The target is an Activator of Hsp90 ATPase homologue 1/2-like C-terminal domain-containing protein from Streptomyces, and the binder is a 72-residue minibinder.

Target: MTVTVDDRIEREVYVPAPIDRVWRVLTTPEHIRVWYAPGGCEIDPHPGGRLRFRWDEHGEFHGQVERAVPDTLFRFRLALEPDHAPSGPGEATLVEFALSPEGQGTRLRLAESGIRALAVPDDAKAKHAEYATLSWTSALEELAAIAAASHN

Starting binder: HRKTPVERLEAPQADNLKIMIKRHVVELISAGAGDKKELERIYEIAEKAKPEDFVPLFEIWSTLSEMLKKIR

The predicted pose of the binder on its target:
Amino acid sequence: MTVTVDDRIEREVYVPAPIDRVWRVLTTPEHIRVWYAPGGCEIDPHPGGRLRFRWDEHGEFHGQVERAVPDTLFRFRLALEPDHAPSGPGEATLVEFALSPEGQGTRLRLAESGIRALAVPDDAKAKHAEYATLSWTSALEELAAIAAASHN
Amino acid sequence: HRKTPVERLEAPQADNLKIMIKRHVVELISAGAGDKKELERIYEIAEKAKPEDFVPLFEIWSTLSEMLKKIR
Repeated sequence: MTVTVDDRIEREVYVPAPIDRVWRVLTTPEHIRVWYAPGGCEIDPHPGGRLRFRWDEHGEFHGQVERAVPDTLFRFRLALEPDHAPSGPGEATLVEFALSPEGQGTRLRLAESGIRALAVPDDAKAKHAEYATLSWTSALEELAAIAAASHN
Repeated sequence: HRKTPVERLEAPQADNLKIMIKRHVVELISAGAGDKKELERIYEIAEKAKPEDFVPLFEIWSTLSEMLKKIR
């Protein structure tokens, strides 16, 4: 039986929060520790900026920002192996967050692409697509919860 | 025999779910929502879970998240 591998994962969530708040939660290390990388992170949210995402017991995953348009678009490449920069498309995927106003809140769209180009067996690509879909679902929900919570 | 890059990322993703579940359990207990003994059992399940438990962990997370939405 042949396993079909999608190159692209797409998820979205409505966030009942202003777009600038959603952008801050998306790009601020203190928030990222809650919705994505609990071991901590370093993030330079500008084109060419470095990203480092840490999980205890699993090391540090390196990324680099391709585009960062405040309140609009955050696109970066992220290595799938820890503790070194990826040498090409076979070692990284492209992650993109797009924000748009919707009513009094924000529509946040996530895409991860380049899965077919990974230098791994097809069943590993399929497993990544399955797990990453669920992981992005839970991550976006947590991001939305942080953004919707108010101290202001 | 080496693990693939994708297999290496699966364990961090499972750890994220375990952390989220434990945090949600604490929040639900603190709010007096749900059955405290069952929530404490769920916390223990998440603590002992392994990476191959990824899908069951996601289902647990989804249930707790729905409970939290009702009280937020």

Every structure and every outcome below is computed; nobody has measured binding here, so each verdict is a prediction.

## Candidate 1: E10Q

Where does the E10Q variant land relative to the parent sequence, which for now is the starting binder? The mutation sits in the binder's helix 1.

On par, by prediction, so the parent sequence stays as it is. In the parent, E10 lies against the target's K127 and Y131. Q10 keeps Y131 and loses K127. The swap removes a negative charge but keeps a similar size and a polar tip. The charge probably matters little here, since the model shows no salt bridge between E10 and K127.

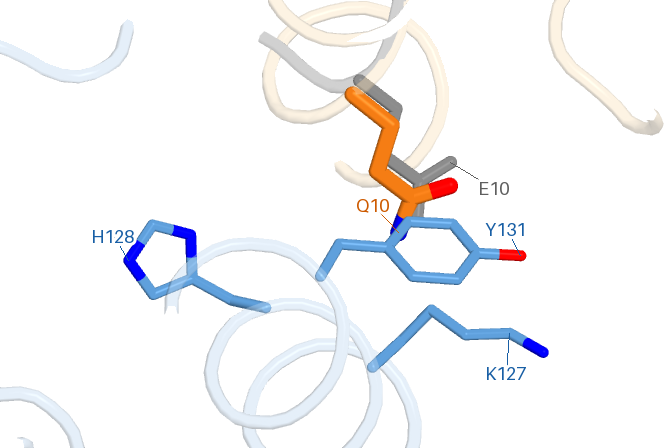
Close-up of E10Q with target residues K127, H128 and Y131; the old side chain is gray, the new one orange and the target blue. Throughout, dashed lines are the polar contacts of just the one model drawn; the text follows the consensus of the predictions, so the two can differ.

## Candidate 2: N16W

Would one anticipate the N16W variant, also changed in helix 1, to bind the target less well than the parent sequence?

Yes, much weaker binding is predicted, and N16 stays. N16 hydrogen-bonds to the backbone of the target's Y36 and to W55, and also rests against W55. W16 keeps the bond to Y36's backbone and touches W35, Y36, P38, S138, A139 and E142, but everything with W55 is gone. A likely reason is that this spot suits a small polar side chain better than a bulky aromatic one. More contacts do not mean a better prediction.

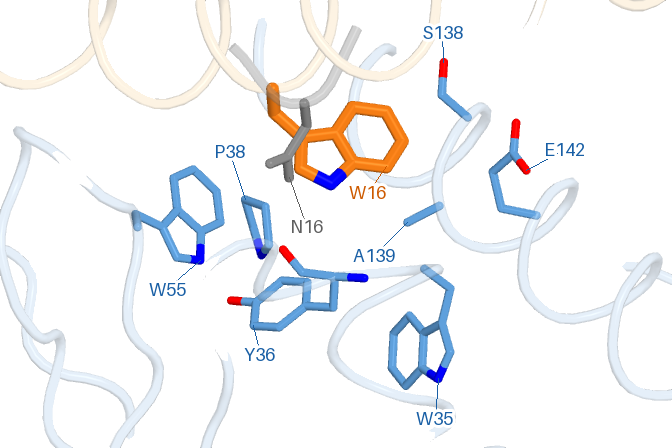
Close-up of N16W with target residues W35, Y36, P38, W55, S138, A139 and E142.

## Candidate 3: Q13A

Does Q13A, in the middle of helix 1, sacrifice binding strength?

No, predicted strength is preserved, and the parent sequence does not change. Q13 sits against the target's S135, while the much shorter A13 scarcely reaches it. Nearby, the binder's L9 picks up H128. The contact Q13 makes with S135 is probably worth little on its own, or the new one at L9 makes up for it.

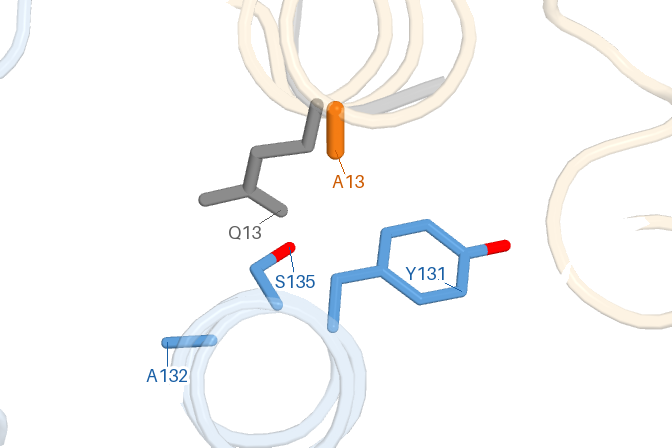
Close-up of Q13A with target residues Y131, A132 and S135.

## Candidate 4: S65L

Where does the S65L variant land relative to the parent sequence? This mutation is in helix 3, at a residue with no lasting contact to the target.

Below it, according to the prediction, so S65 is kept. L65 does gain a contact, with the target's E141. But that pairs a greasy side chain with a charged one, which is probably a poor match.

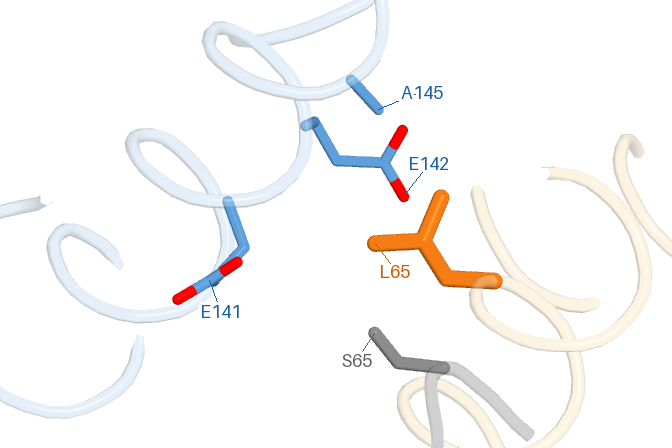
Close-up of S65L with target residues E141, E142 and A145.

## Candidate 5: P5W, Q13H and R23N

Would one anticipate the variant carrying P5W, Q13H and R23N, all in helix 1, to bind the target less well than the parent sequence?

Yes, weaker binding is predicted, and none of the three is carried forward. P5 touches nothing on the target, whereas W5 lies against V120, P121 and A124. H13 keeps the contact with S135 and adds a hydrogen bond to it. R23 is where contacts disappear: its hydrogen bond to V34's backbone and its salt bridge with E142 both go, and N23 replaces neither. That loss is a plausible cause, but the mutations arrive together, so the blame cannot be assigned.

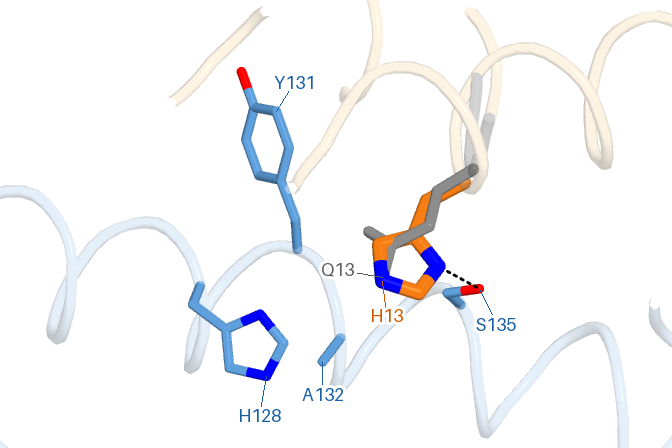
Close-up of Q13H with target residues H128, Y131, A132 and S135.

## Candidate 6: F58V

Does F58V, in helix 3, sacrifice binding strength?

Yes, a large share of the predicted strength is lost, and F58 stays. The aromatic ring of F58 covers the target's L134 and T137. The smaller V58 still meets L134 but no longer T137. Both side chains are greasy, so the likely problem is lost size rather than lost character.

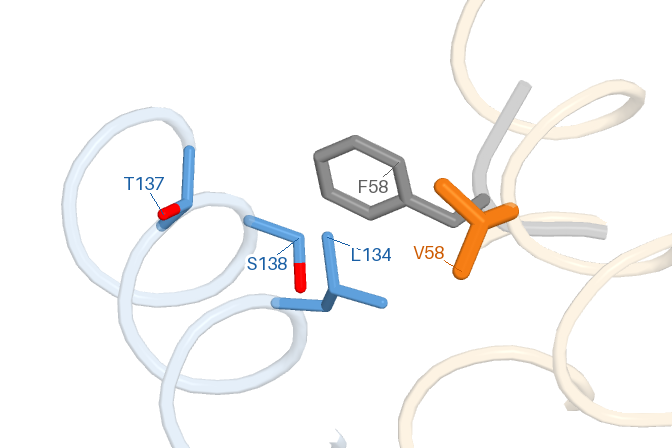
Close-up of F58V with target residues L134, T137 and S138.

## Candidate 7: K69Y

Where does the K69Y variant land relative to the parent sequence? Residue 69 is near the end of helix 3.

On par, as predicted, and the parent sequence still stands. K69 forms a salt bridge with the target's E141, and Y69 makes no lasting contact at all. Losing a charge pair without a visible penalty suggests that this one contributes little, perhaps because water competes for both charges.

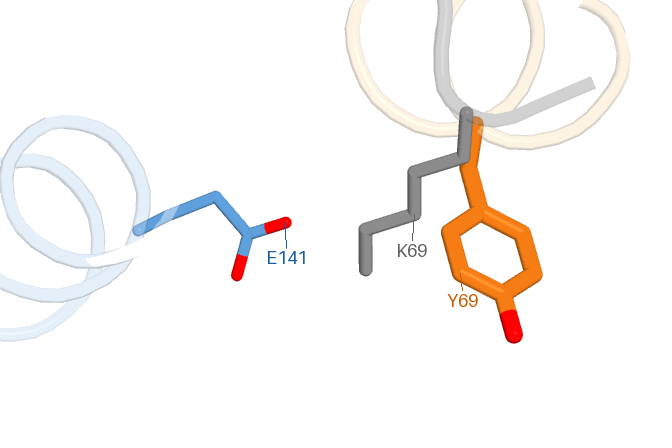
Close-up of K69Y with target residue E141.

## Candidate 8: P5E

Would one anticipate the P5E variant to bind the target less well than the parent sequence? The mutation is near the start of helix 1.

No; better binding is predicted, and P5E joins the parent sequence. P5 has no steady partner on the target. E5 settles against P121, and the binder's L9 gains a contact with V120. These are modest additions, and they explain the gain only in part.

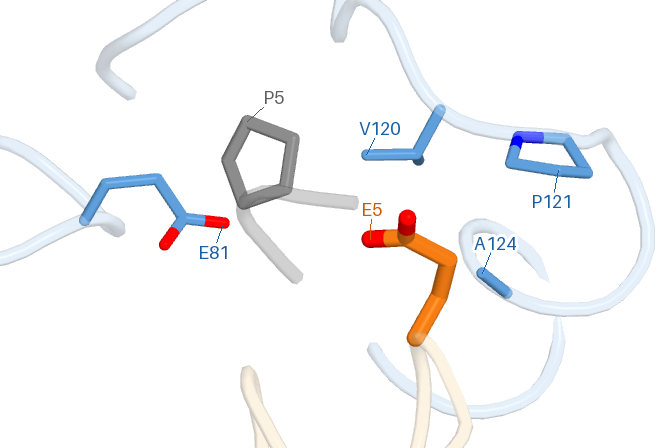
Close-up of P5E, with the old binder laid onto the new pose, and target residues E81, V120, P121 and A124.

## Candidate 9: M20W

Does M20W, in helix 1 and now made on the parent with E5, sacrifice binding strength?

No, predicted strength improves, and M20W is carried forward as well. M20 touches the target's S138 and E142. W20 keeps both, adds W35 and A139, and hydrogen-bonds to the backbone of V34. In helix 3, F58 reaches S138 too. N16 gives up its packing against W55, evidently an acceptable price. A large aromatic side chain that can also hydrogen-bond seems well suited to this mixed surface.

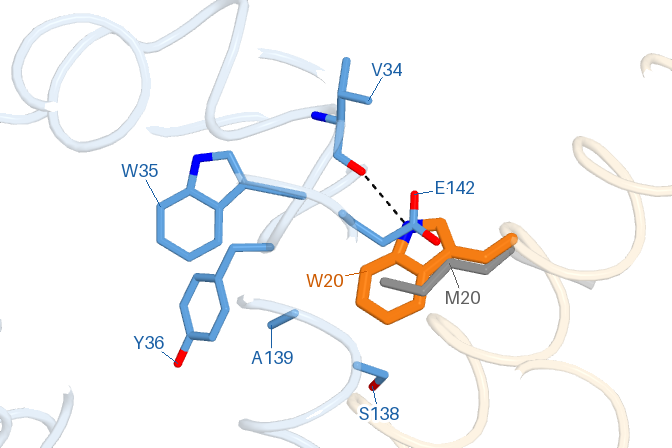
Close-up of M20W with target residues V34, W35, Y36, S138, A139 and E142.

## Candidate 10: P12I

Where does the P12I variant land relative to the parent sequence, which now holds E5 and W20? Residue 12 is in helix 1.

On par, the prediction says, so P12 remains for now. Both P12 and I12 pack against the target's W55, H58 and F61. The hydrogen bond from P12's own backbone to W55 is no longer seen. Around it, E5 trades P121 for L80 and H128, while E10 loses H128. Either greasy side chain appears to suit this largely aromatic patch.

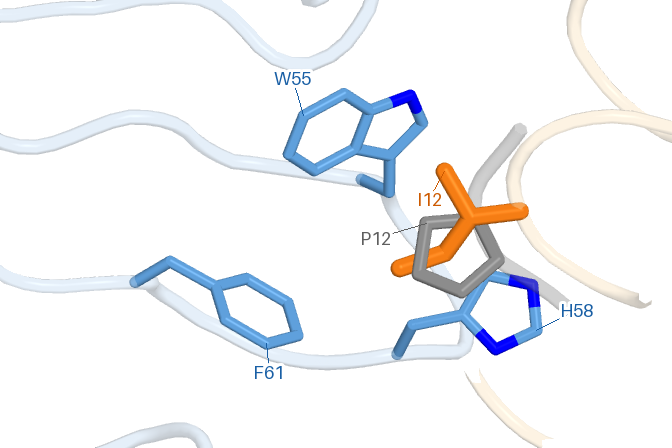
Close-up of P12I with target residues W55, H58 and F61.

## Candidate 11: R8Y

Would one anticipate the R8Y variant, changed in helix 1, to bind the target less well than the parent sequence?

Yes, weaker binding is predicted, and R8 stays in place. R8 makes a salt bridge with the target's E81. Y8 gives that up to lie against L80, E81 and P82. Meanwhile E5 loses P121 and E10 loses H128. The new packing probably fails to repay the lost charge pair and the neighbors' contacts.

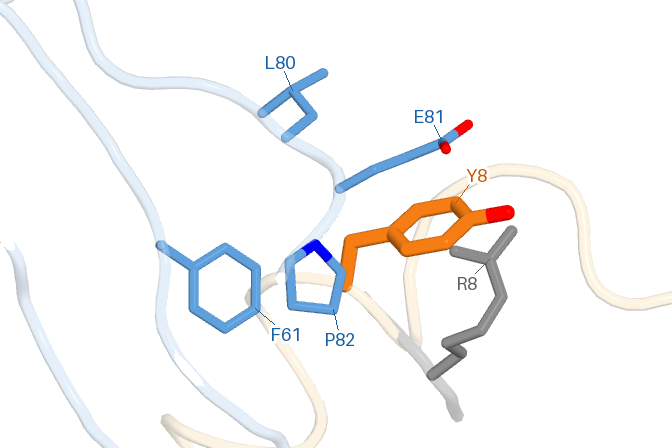
Close-up of R8Y, with the old binder laid onto the new pose, and target residues F61, L80, E81 and P82.

## Candidate 12: A11V

Does A11V, another helix 1 mutation, sacrifice binding strength?

Yes, some predicted strength is lost, and A11 is kept. A11 only grazes the target's H58, while V11 lies against Y131. The surroundings change more: V6 loses K127 and Y131, and R8 loses its salt bridge with E81. In return, L9 gains H128, and E10 gains F61 and a hydrogen bond to H58. The extra bulk probably disturbs neighbors that were already well placed.

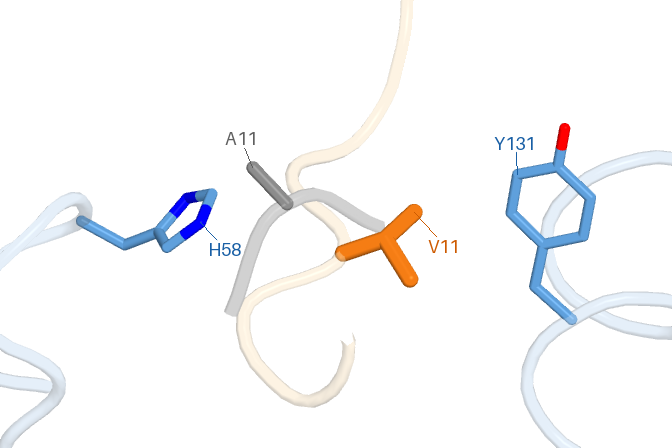
Close-up of A11V with target residues H58 and Y131.

## Candidate 13: W20E

Where does the W20E variant land relative to the parent sequence? It alters the tryptophan that M20W brought into helix 1.

Far below it, by prediction, so W20 stays. W20 packs against the target's W35, S138, A139 and E142 and bonds to V34's backbone. With E20 the model settles on no dependable placement, so its contacts cannot be read. The likely trouble is a negative charge where a large aromatic side chain was, close to the target's own negative E142.

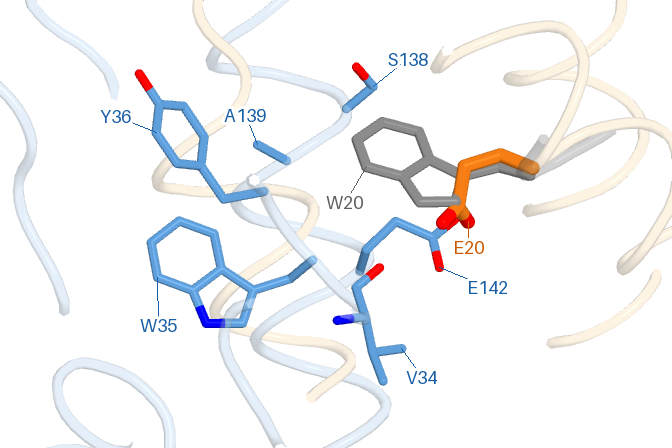
Close-up of W20E, with the variant laid onto the earlier design's pose, and target residues V34, W35, Y36, S138, A139 and E142.

## Candidate 14: R72L

Would one anticipate the R72L variant to bind the target less well than the parent sequence? This is the binder's last residue, in a loop.

No, comparable binding is predicted, and the parent sequence is unchanged. R72 just brushes the target's A145, and L72 has no steady contact. V6 also loses Y131. The chain end is probably too loosely engaged for its chemistry to count for much.

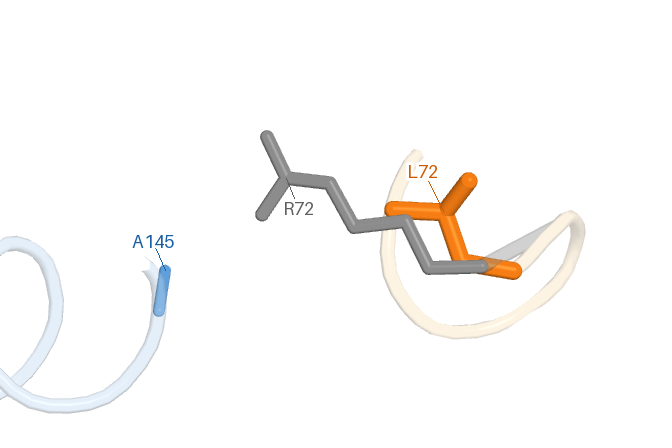
Close-up of R72L with target residue A145.

## Candidate 15: R8Y, E10Q and P12I

Does combining R8Y, E10Q and P12I, all in helix 1, sacrifice binding strength?

No, predicted strength improves, and all three enter the parent sequence. Y8 gives up R8's salt bridge with E81 and packs on F61, E81 and P82. Q10 loses E10's contacts with H128 and Y131. I12 stays on W55, H58 and F61, without the backbone bond to W55. E5 moves from P121 to L80 and H128, and L9 gains H128, while D15 loses its packing on H58 and F54 loses L134.

On this same parent, R8Y alone is predicted worse and P12I alone comparable. The gain therefore seems to depend on the combination, perhaps because Y8 now reaches F61. The contacts do not settle which partner matters.

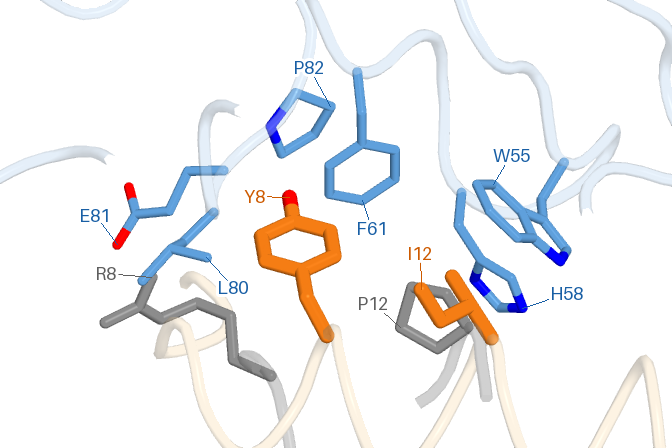
Close-up of P12I and R8Y with target residues W55, H58, F61, L80, E81 and P82.

## Candidate 16: V6Y, W20F and F58H

Where does the variant with V6Y and W20F in helix 1 and F58H in helix 3 land relative to the parent sequence?

On par, as predicted, so none of the three is adopted. Y6 touches the same residues as V6: A124, K127, H128 and Y131. F20 keeps W35 and E142 but loses S138, A139 and the bond to V34's backbone. H58 loses S138 while gaining a hydrogen bond to L134's backbone. Gains and losses may cancel out, but the individual effects stay hidden.

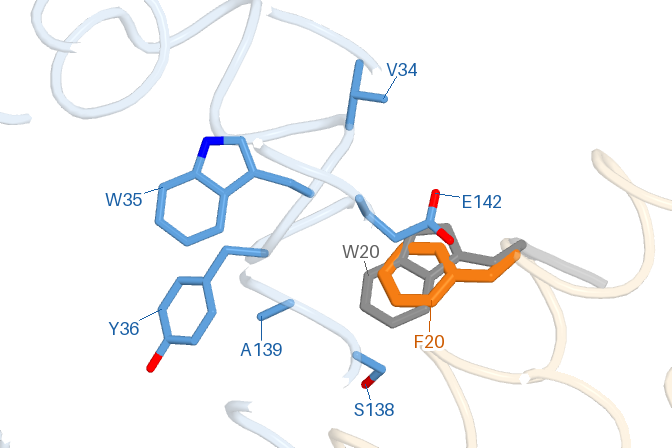
Close-up of W20F with target residues V34, W35, Y36, S138, A139 and E142.

## What this target wants from a binder

The best design is the parent sequence after candidate 15. It carries P5E, R8Y, E10Q, P12I and M20W, and is predicted to bind far better than the starting binder.

Final binder: HRKTEVEYLQAIQADNLKIWIKRHVVELISAGAGDKKELERIYEIAEKAKPEDFVPLFEIWSTLSEMLKKIR

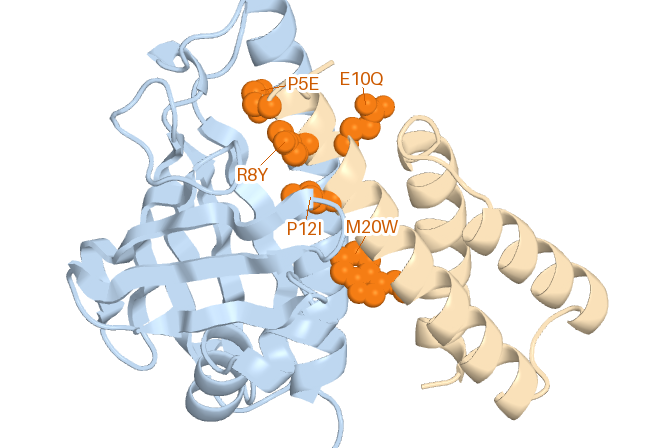
The whole final complex, target in pale blue and binder in pale orange, with the side chains that differ from the start shown as orange spheres.

The predictions favor a helix 1 that does most of the work, with helix 3 in support. Position 20 wants a large aromatic side chain: W beats M, E is very damaging, and F is tolerated only in a variant with two other changes. Position 16 wants a small polar residue that can bond to Y36's backbone and W55; avoid W there. Position 12 wants a greasy side chain against W55, H58 and F61, and P or I will do.

In helix 3, position 58 needs more bulk than V offers. F serves well, and H appears only in a mixed variant that breaks even.

Near the start of helix 1, E is favored at position 5. Y at position 8 is favored only together with Q10 and I12. Keep position 11 small, since V is predicted to weaken binding.

Some positions look forgiving: 10 accepts E or Q, 13 accepts A, and 69 and 72 can lose their contacts at no clear cost. R23 remains an open question, because its only change comes alongside two others. Finally, do not add greasy contacts for their own sake: L65 gains one beside E141 and is still predicted to be worse.